# Fitting a helical minibinder to a Bacillales CRISPR-associated protein

A surface of loops and strands poses a mixed chemical problem. Its nonpolar side chains favor burial, but its charged groups and exposed backbone cannot be stripped of water without cost unless they find polar partners. The site examined here, on a CRISPR-associated protein from Bacillales, was a surface of this kind, and the binder was an 81-residue minibinder.

Target sequence: MKPLKITAELLDGRVNSADGLFNLDSLIAYAWMKENEPDRLYNGDIMRDGLIEPDLPLEWREDHWAASSGFYIQVSESIEYWHRHLNGDRAERYVDFNGKRGTINTKSGEYKAYRMPQTIRVIPSIEFYAMGDPIEIDRLLTKYITNIGKKSSQGYGHIKSWTIRPVEEDWTEKGPYGIMRPTPFNGELPNKEVYQVRSYGLKPPYWLKDNQSICLIPNVRRDYLVKSAITDQI

Starting binder sequence: DKEKKRILKKLLKKAEKVNNEKDFIKVMKEALPILKEFDKDAYEVMKNNFSDYQKYGDGFTSQSKDIIKILIKVLKYQIKQ

Predicted starting complex, target first:
Amino acid sequence: MKPLKITAELLDGRVNSADGLFNLDSLIAYAWMKENEPDRLYNGDIMRDGLIEPDLPLEWREDHWAASSGFYIQVSESIEYWHRHLNGDRAERYVDFNGKRGTINTKSGEYKAYRMPQTIRVIPSIEFYAMGDPIEIDRLLTKYITNIGKKSSQGYGHIKSWTIRPVEEDWTEKGPYGIMRPTPFNGELPNKEVYQVRSYGLKPPYWLKDNQSICLIPNVRRDYLVKSAITDQI
Amino acid sequence: DKEKKRILKKLLKKAEKVNNEKDFIKVMKEALPILKEFDKDAYEVMKNNFSDYQKYGDGFTSQSKDIIKILIKVLKYQIKQ
């Protein structure tokens, strides 16, 4: 197990994600399941087993894998509408090419019932940190993880390449951006930096309520953190 | 100080009894000015969560239950200080 920096370079950078939160251990767990337990993944059995302890190439800690959230600079954001139609009719997507968030009124008229707003984020690359086996992580991610975010069948979030390299520091818990992964909230806000606090997963599957706790959420947008995370570098 | 803890303990008892939307809204409206005085960082967290509820929320759901859980954790922490 080595301290690692793991970078996803995106093909066109267009990622479909409502909250912009990406979890490295979830990606690796998906790849592991696709390789070792594909029938369970297809049937959703990883959810029903609850006690599956996949042999991930990550260091295990008391309640989580040593893997960070994904950190990135977001170039732009837009709302695109995905329509459900019986006959295959499609509305053209609306994209903000100027780096400003696209706006379409979703509260009025005939679009409210048919329009499924999708937040499209332009993200050239995403960085993650891990304590793990670099050879196995590279193999699993490269072979099985070709897209990130929602609607991969529509071409969103296509990953051009994965890069895994050893680094000096273990930034899986705390690092240059403050809190580096979802962390259980005990009522203490440890610095003056604003953190989102919400219910969130600590390990895959993140949607499973038994894996969820009230958490501090890392500030994953590096474009917001240009002036540095002051509190946890000491 | 003892007056701060008394105020926070009274609010905590109210928060622990919340089981419907009317009481949730009432407790949140009472909590925000108290937190603004005693814990500005917690005030911002609770204000942001309550604003999201007021904008998109409907009823006493998992969202509002999570917000009350966060408030309870904040109050317990501050009372122990």

All structures and outcomes came from computational prediction, not measurement, and real binding may differ.

The binder began with two helices at the site. On helix 3, Asp41 and Val45 met the target's Leu189, while Val45 and Asn49 reached its Val197. On helix 4, Asp66, Ile70, Lys73, Val74 and Tyr77 together covered the target's Phe185, Gly187, Glu188, Val197 and Ile214. Each step mutated the parent, meaning the best design up to that point. All mutations were in the binder, and residues numbered 185 or higher belong to the target.

## 1. Asp66 to Phe and Ile70 to Thr

Mutating Asp66 to Phe and Ile70 to Thr was predicted to destabilize the complex severely. In the parent both residues lay against the target's Ile214, and Ile70 also met Val197, but the variant could not be placed reliably. A bulky ring at 66 or a hydroxyl on the nonpolar strand surface could each have been responsible. The parent was kept.

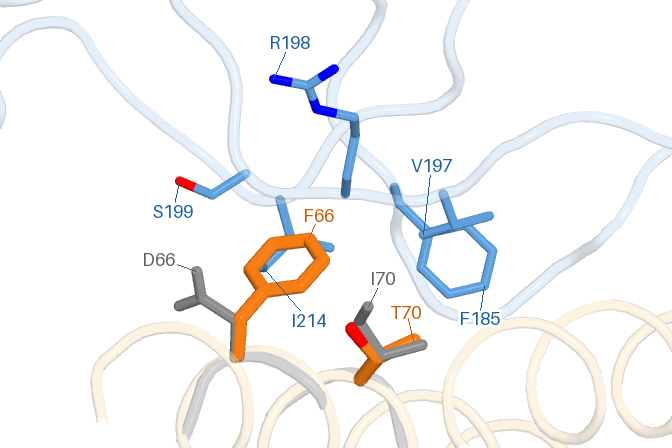
Asp66 to Phe and Ile70 to Thr near target Val197 and Ile214, with the variant laid onto the parent's pose and old side chains in gray, new ones in orange and target residues in blue. Dashes in these pictures mark polar contacts in a single prediction; the text counts only contacts that most of the models share.

## 2. Ile70 to Leu and Val74 to Ile

The predicted effect of Ile70 to Leu with Val74 to Ile was strongly negative, and neither was retained. Ile70 had bridged the target's Val197 and Ile214, and Val74 had touched Phe185; the variant had no dependable binding geometry. Both replacements were hydrophobic, which suggested a problem of shape at one or both positions.

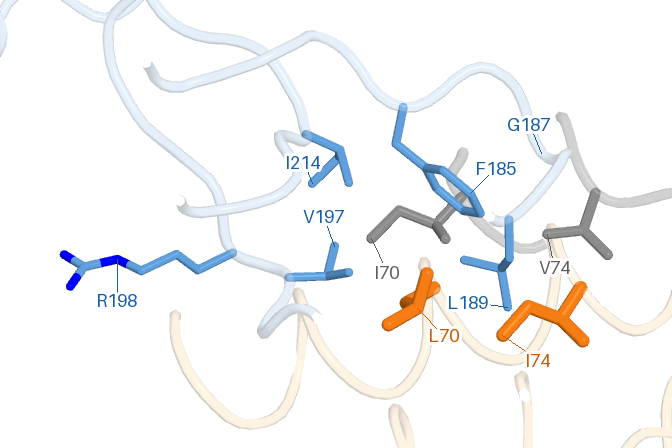
Ile70 to Leu and Val74 to Ile, with target Phe185, Val197 and Ile214.

## 3. Val45 to Thr

Val45 to Thr was predicted to destabilize the complex greatly and was discarded. Valine had sat against the target's Leu189 and Val197, whereas the model found no convincing placement for the variant. Threonine has nearly the same shape but exchanges a methyl for a hydroxyl, so the likely cost was a polar group between two hydrocarbon side chains.

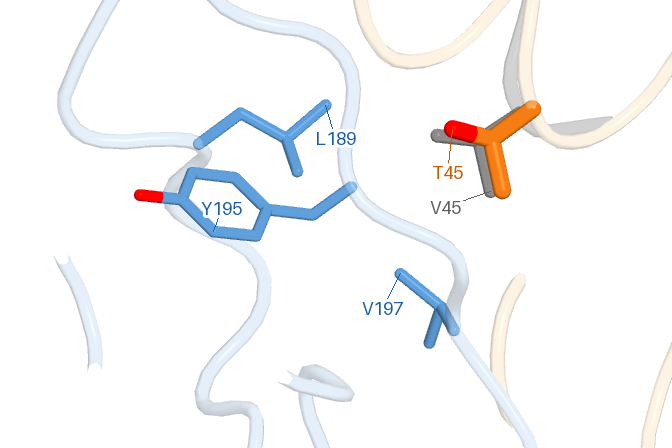
Val45 to Thr near target Leu189 and Val197, with the variant laid onto the parent's pose.

## 4. Ala42 to Tyr

For Ala42 to Tyr, the predicted effect was large and positive. Alanine on helix 3 had only grazed the target's Leu189. Tyrosine lay against Gly187 and Leu189 and hydrogen-bonded to the backbone of both, while the binder's Asp41 shifted its contact from Leu189 to Val194. A ring tipped with a hydroxyl probably suited this loop because it could cover the surface and satisfy exposed peptide groups at once. The variant became the parent.

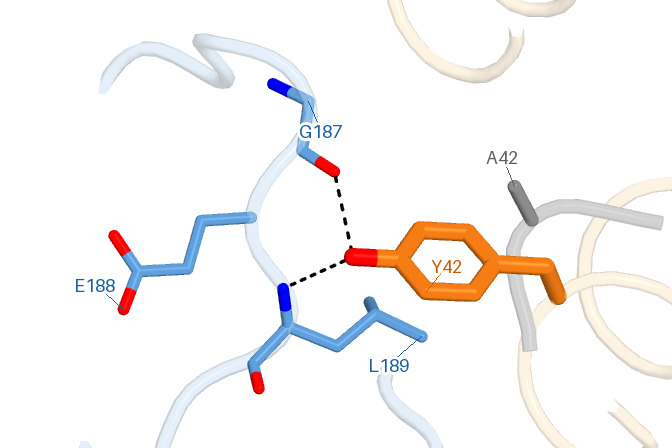
Ala42 to Tyr beside target Gly187, Glu188 and Leu189.

## 5. Lys73 to Ile and Val74 to Ile

Together, Lys73 to Ile and Val74 to Ile were predicted to stabilize the complex, and both were carried forward. Ile73 kept lysine's contacts with the target's Phe185 and Ile214 and added Asn186, while Ile74 stayed on Phe185. Uncharged, branched side chains plausibly covered the aromatic ring better, although their separate contributions were unknown. The gain came despite the loss of Tyr42's hydrogen bond to Leu189 and Asp41's contact with Val194.

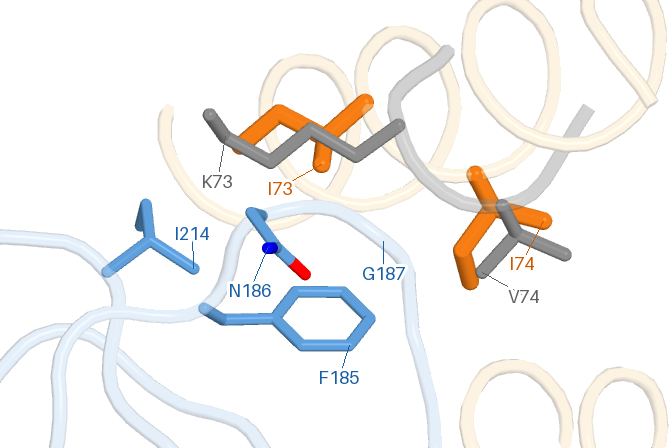
Lys73 to Ile and Val74 to Ile, with target Phe185, Asn186 and Ile214.

## 6. Asp41 to Phe and Ile73 to Trp

A large destabilization was predicted for Asp41 to Phe with Ile73 to Trp, so the parent stood. Asp41 had been only marginally in touch with the target's Leu189 and Val194, while Ile73 fitted against Phe185, Asn186 and Ile214. The variant's position on the target was uncertain. Either aromatic ring may have needed more room than was available.

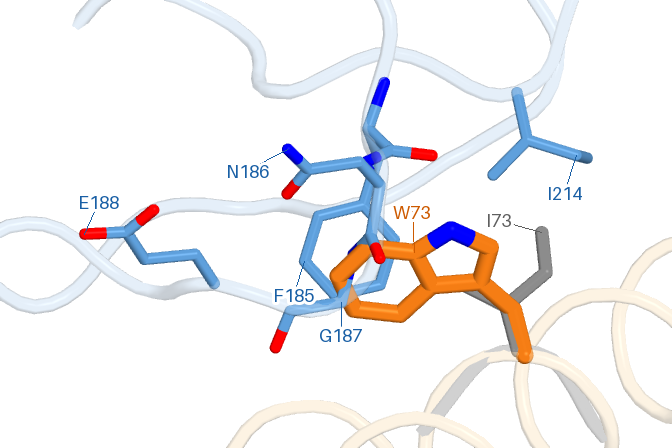
Ile73 to Trp near target Phe185, Asn186 and Ile214, with the variant laid onto the parent's pose.

## 7. Ile70 to Leu

Alone, Ile70 to Leu had a strongly negative predicted effect and was rejected. Leucine kept the target's Val197 but exchanged Ile214 for Phe185. On helix 3, Val45 lost its contact with Val197, and Asn49 lost its hydrogen bond to that residue's backbone. Moving the side-chain branch by one carbon apparently changed how both helices sat. This mutation may also have accounted for the result of step 2.

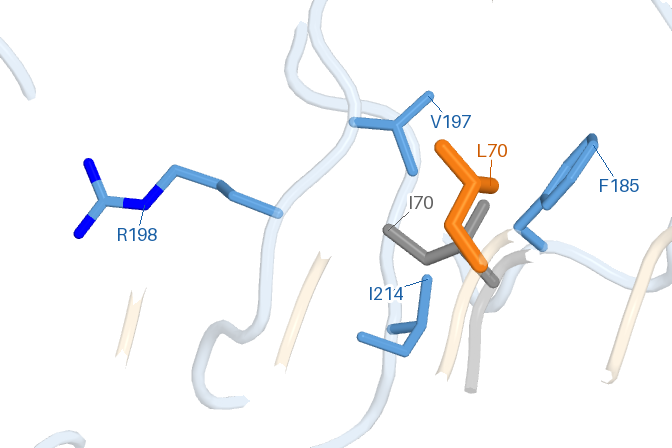
Ile70 to Leu among target Phe185, Val197 and Ile214.

## 8. Asn49 to Gln and Asp66 to Leu

Asn49 to Gln with Asp66 to Leu was predicted to destabilize the complex and was set aside. Glutamine preserved the hydrogen bond to the target's Val197 backbone. Leucine kept Ile214 but lacked the contact with Ser199 that Asp66 made in this parent. Val45 also came away from Val197, and Ile70 from Ile214, suggesting that one or both replacements had loosened the neighboring nonpolar packing.

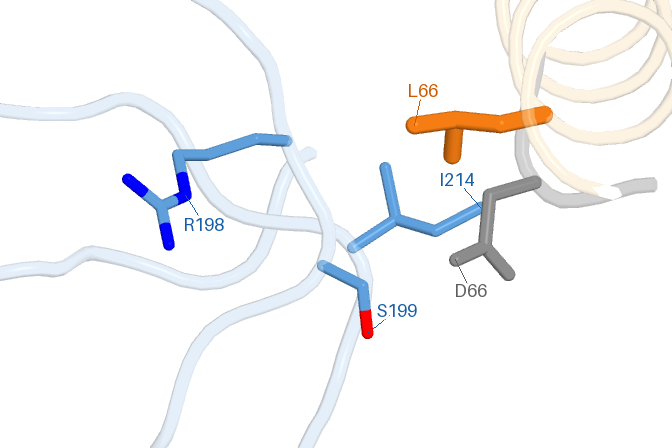
Asp66 to Leu beside target Ser199 and Ile214.

## 9. Val45 to Thr and Tyr77 to Phe

The predicted effect of Val45 to Thr with Tyr77 to Phe was negative, and the parent was unchanged. Thr45 still reached the target's Val197 but no longer met Leu189, whereas Phe77 reproduced tyrosine's contacts with Gly187 and Glu188. Given step 3, the polar threonine was the more likely cause.

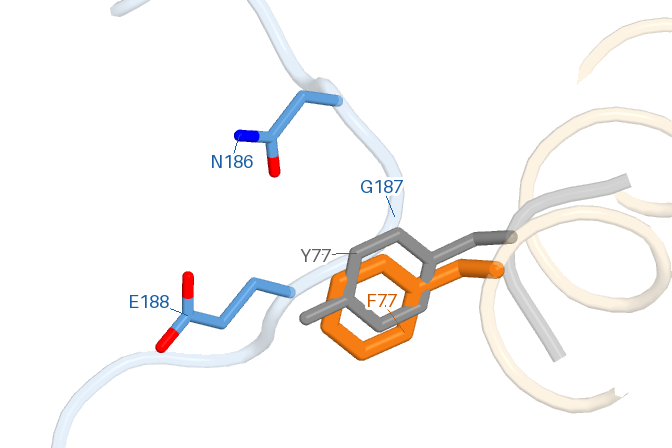
Tyr77 to Phe alongside target Asn186, Gly187 and Glu188.

## 10. Lys69 to Asn and Tyr77 to Asp

Lys69 to Asn and Tyr77 to Asp were together predicted to destabilize the complex sharply, and both were dropped. Lys69 had leaned on the target's Ile214 and Tyr77 on Gly187 and Glu188, but no trustworthy arrangement emerged for the variant. Both side chains became shorter, and aspartate would have brought a negative charge toward Glu188; any of these changes could have contributed.

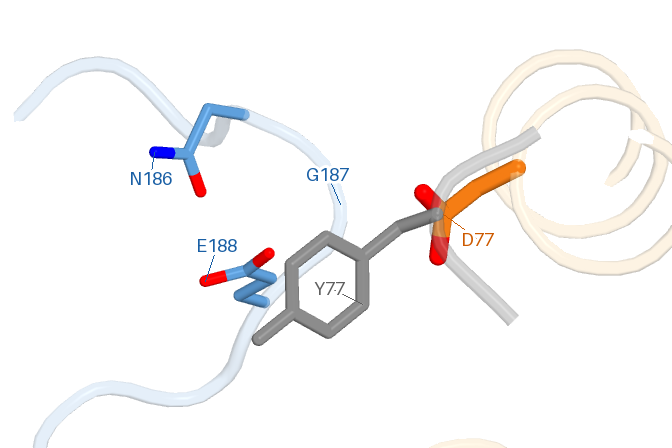
Tyr77 to Asp, with target Asn186, Gly187 and Glu188.

## 11. Asn49 to Trp and Tyr77 to Thr

Combining Asn49 to Trp with Tyr77 to Thr gave a large negative predicted effect, and the variant was abandoned. Its binding mode was unresolved. The mutations removed the amide that had hydrogen-bonded to the target's Val197 backbone and the ring that had covered Gly187 and Glu188, so both ends of the interface may have suffered.

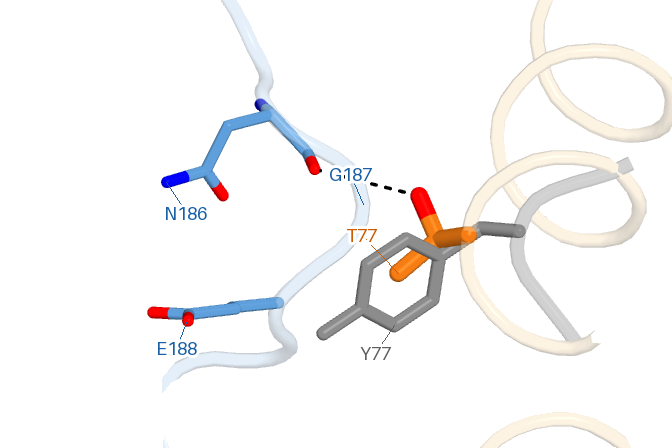
Tyr77 to Thr, with target Asn186, Gly187 and Glu188.

## 12. Ile70 to Val and Tyr77 to Leu

Ile70 to Val with Tyr77 to Leu was predicted to be strongly destabilizing and was not kept. Val70 retained the target's Val197 and Ile214 and added Phe185, while Leu77 retained Gly187 but lost Glu188. The binder's Asn48 now met Val194, and Asn49 touched Gln196 and hydrogen-bonded to the Tyr195 backbone. However, Val45 parted from Val197, Lys69 from Ile214 and Ile73 from Asn186. The smaller side chains seemed to let the binder shift into a poorer fit, despite its new contacts.

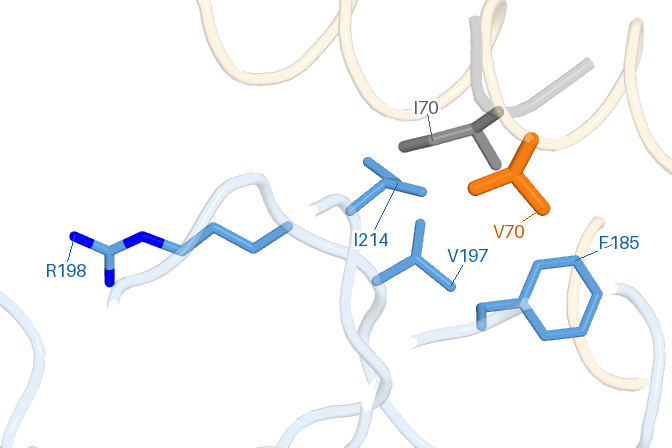
Ile70 to Val among target Phe185, Val197 and Ile214.

## 13. Val45 to Leu and Tyr77 to Phe

Val45 to Leu with Tyr77 to Phe left predicted stability essentially unchanged, so the parent was retained. Phe77 again covered the target's Gly187 and Glu188. Leu45 kept Val197 but lost Leu189, and Asn49's backbone hydrogen bond disappeared; the contacts did not explain why these losses were tolerated. This variant differed from that of step 9 only at position 45, where hydrocarbon evidently served better than a hydroxyl.

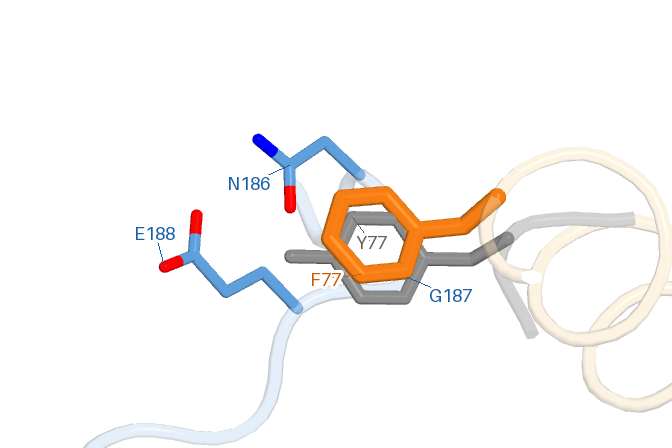
Tyr77 to Phe next to target Gly187 and Glu188.

## 14. Asn49 to Phe and Asp66 to Thr

The model predicted that Asn49 to Phe with Asp66 to Thr would destabilize the complex, and the pair was rejected. Phenylalanine, whose side chain could not replace the amide's hydrogen bond, only brushed the target's Val197. Threonine had little of aspartate's contact with Ser199 and Ile214, and Val45 lost Val197. A weaker hold on the strands was the probable cause, though it could not be assigned to either mutation.

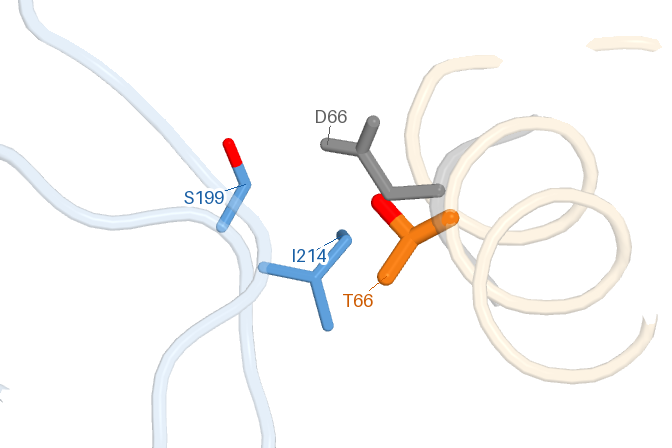
Asp66 to Thr near target Ser199 and Ile214.

## 15. Ser64 to Ala

The predicted effect of Ser64 to Ala was neutral, and it was not adopted. Although this position was on helix 4, neither residue made a persistent contact with the target. Alanine generally favors a helix more than serine does, but no benefit was apparent here.

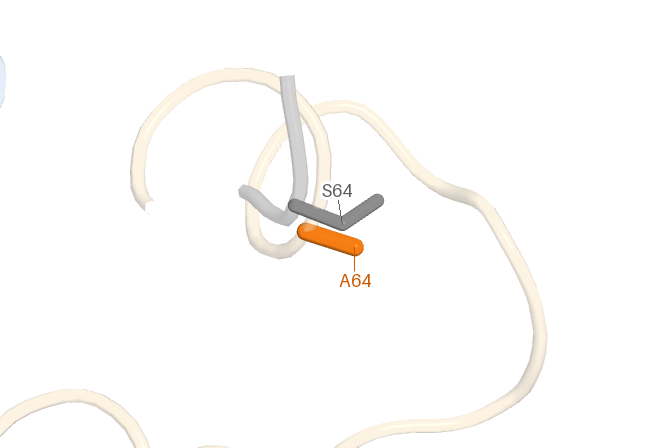
Ser64 to Ala, with no target residue close enough to be drawn.

## 16. Tyr77 to Arg

Tyr77 to Arg was predicted to destabilize the complex substantially and was discarded. Arginine kept the contacts with the target's Gly187 and Glu188 and formed a salt bridge with Glu188, but the binder's Tyr42 no longer rested on Gly187. An exposed ion pair competes with water and often contributes little. It probably could not replace a rigid ring lying against the loop, consistent with the poor showing of the variants carrying Asp, Thr or Leu here.

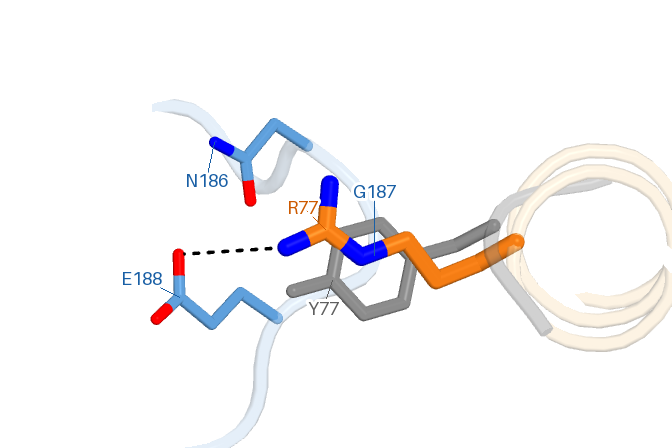
Tyr77 to Arg beside target Gly187 and Glu188.

## 17. Asp41 to Val and Asp58 to Ser

Asp41 to Val with Asp58 to Ser had a positive predicted effect, and the variant replaced the parent. Where Asp41 had skimmed the target's Leu189 and Val194, Val41 nestled against both and against Lys192 and Glu193. Tyr42 regained its hydrogen bond to the Leu189 backbone, although Lys69 left Ile214. Position 58, in a binder loop, made no lasting target contact before or after. A compact nonpolar residue at 41 was therefore the likelier source of the gain, but it was not tested alone.

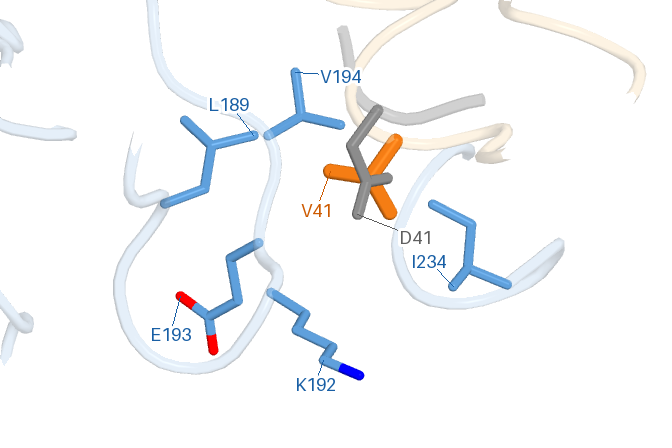
Asp41 to Val among target Leu189, Lys192, Glu193 and Val194.

## The best design and the requirements of the site

The best design carried Asp41 to Val, Ala42 to Tyr, Asp58 to Ser, Lys73 to Ile and Val74 to Ile. It was predicted to form a much more stable complex than the starting binder, with a confidently modelled interface.

Final binder sequence: DKEKKRILKKLLKKAEKVNNEKDFIKVMKEALPILKEFDKVYYEVMKNNFSDYQKYGSGFTSQSKDIIKILIIILKYQIKQ

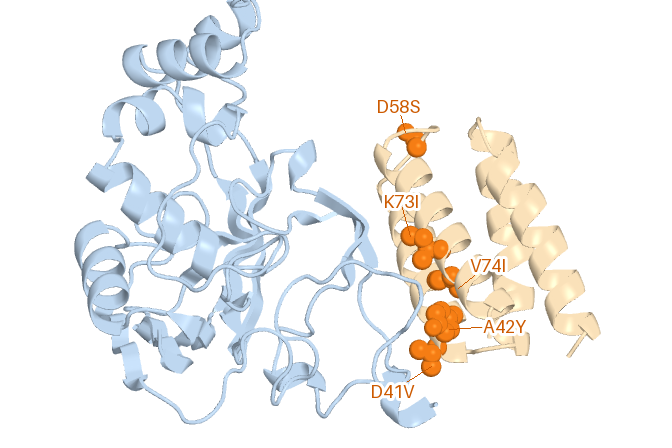
The final complex, with the target in pale blue, the binder in pale orange and side chains that differ from the start as orange spheres.

The predictions favored aromatic rings against the target's Gly187 to Leu189 loop. Binder position 42 benefited from tyrosine, which combined packing with backbone hydrogen bonds, while position 77 appeared to accept either tyrosine or phenylalanine. Elsewhere they favored aliphatic side chains of moderate size: valine at 41 against Leu189 and Val194, valine or possibly leucine at 45 against Val197, isoleucine at 70 across Val197 and Ile214, and isoleucine at 73 and 74 over Phe185. Asn49, bonded to the Val197 backbone, and Asp66, beside Ile214, were best left in place, though they were only changed in paired mutations.

The clearest things to avoid, according to the predictions, were a hydroxyl at 45, leucine's altered branching at 70, and trading the ring at 77 for a salt bridge. Introducing large aromatics at 41 and 73 together was also disfavored. Overall, the modelled site preferred closely fitted nonpolar side chains, with polar groups placed where they could meet the target's exposed backbone.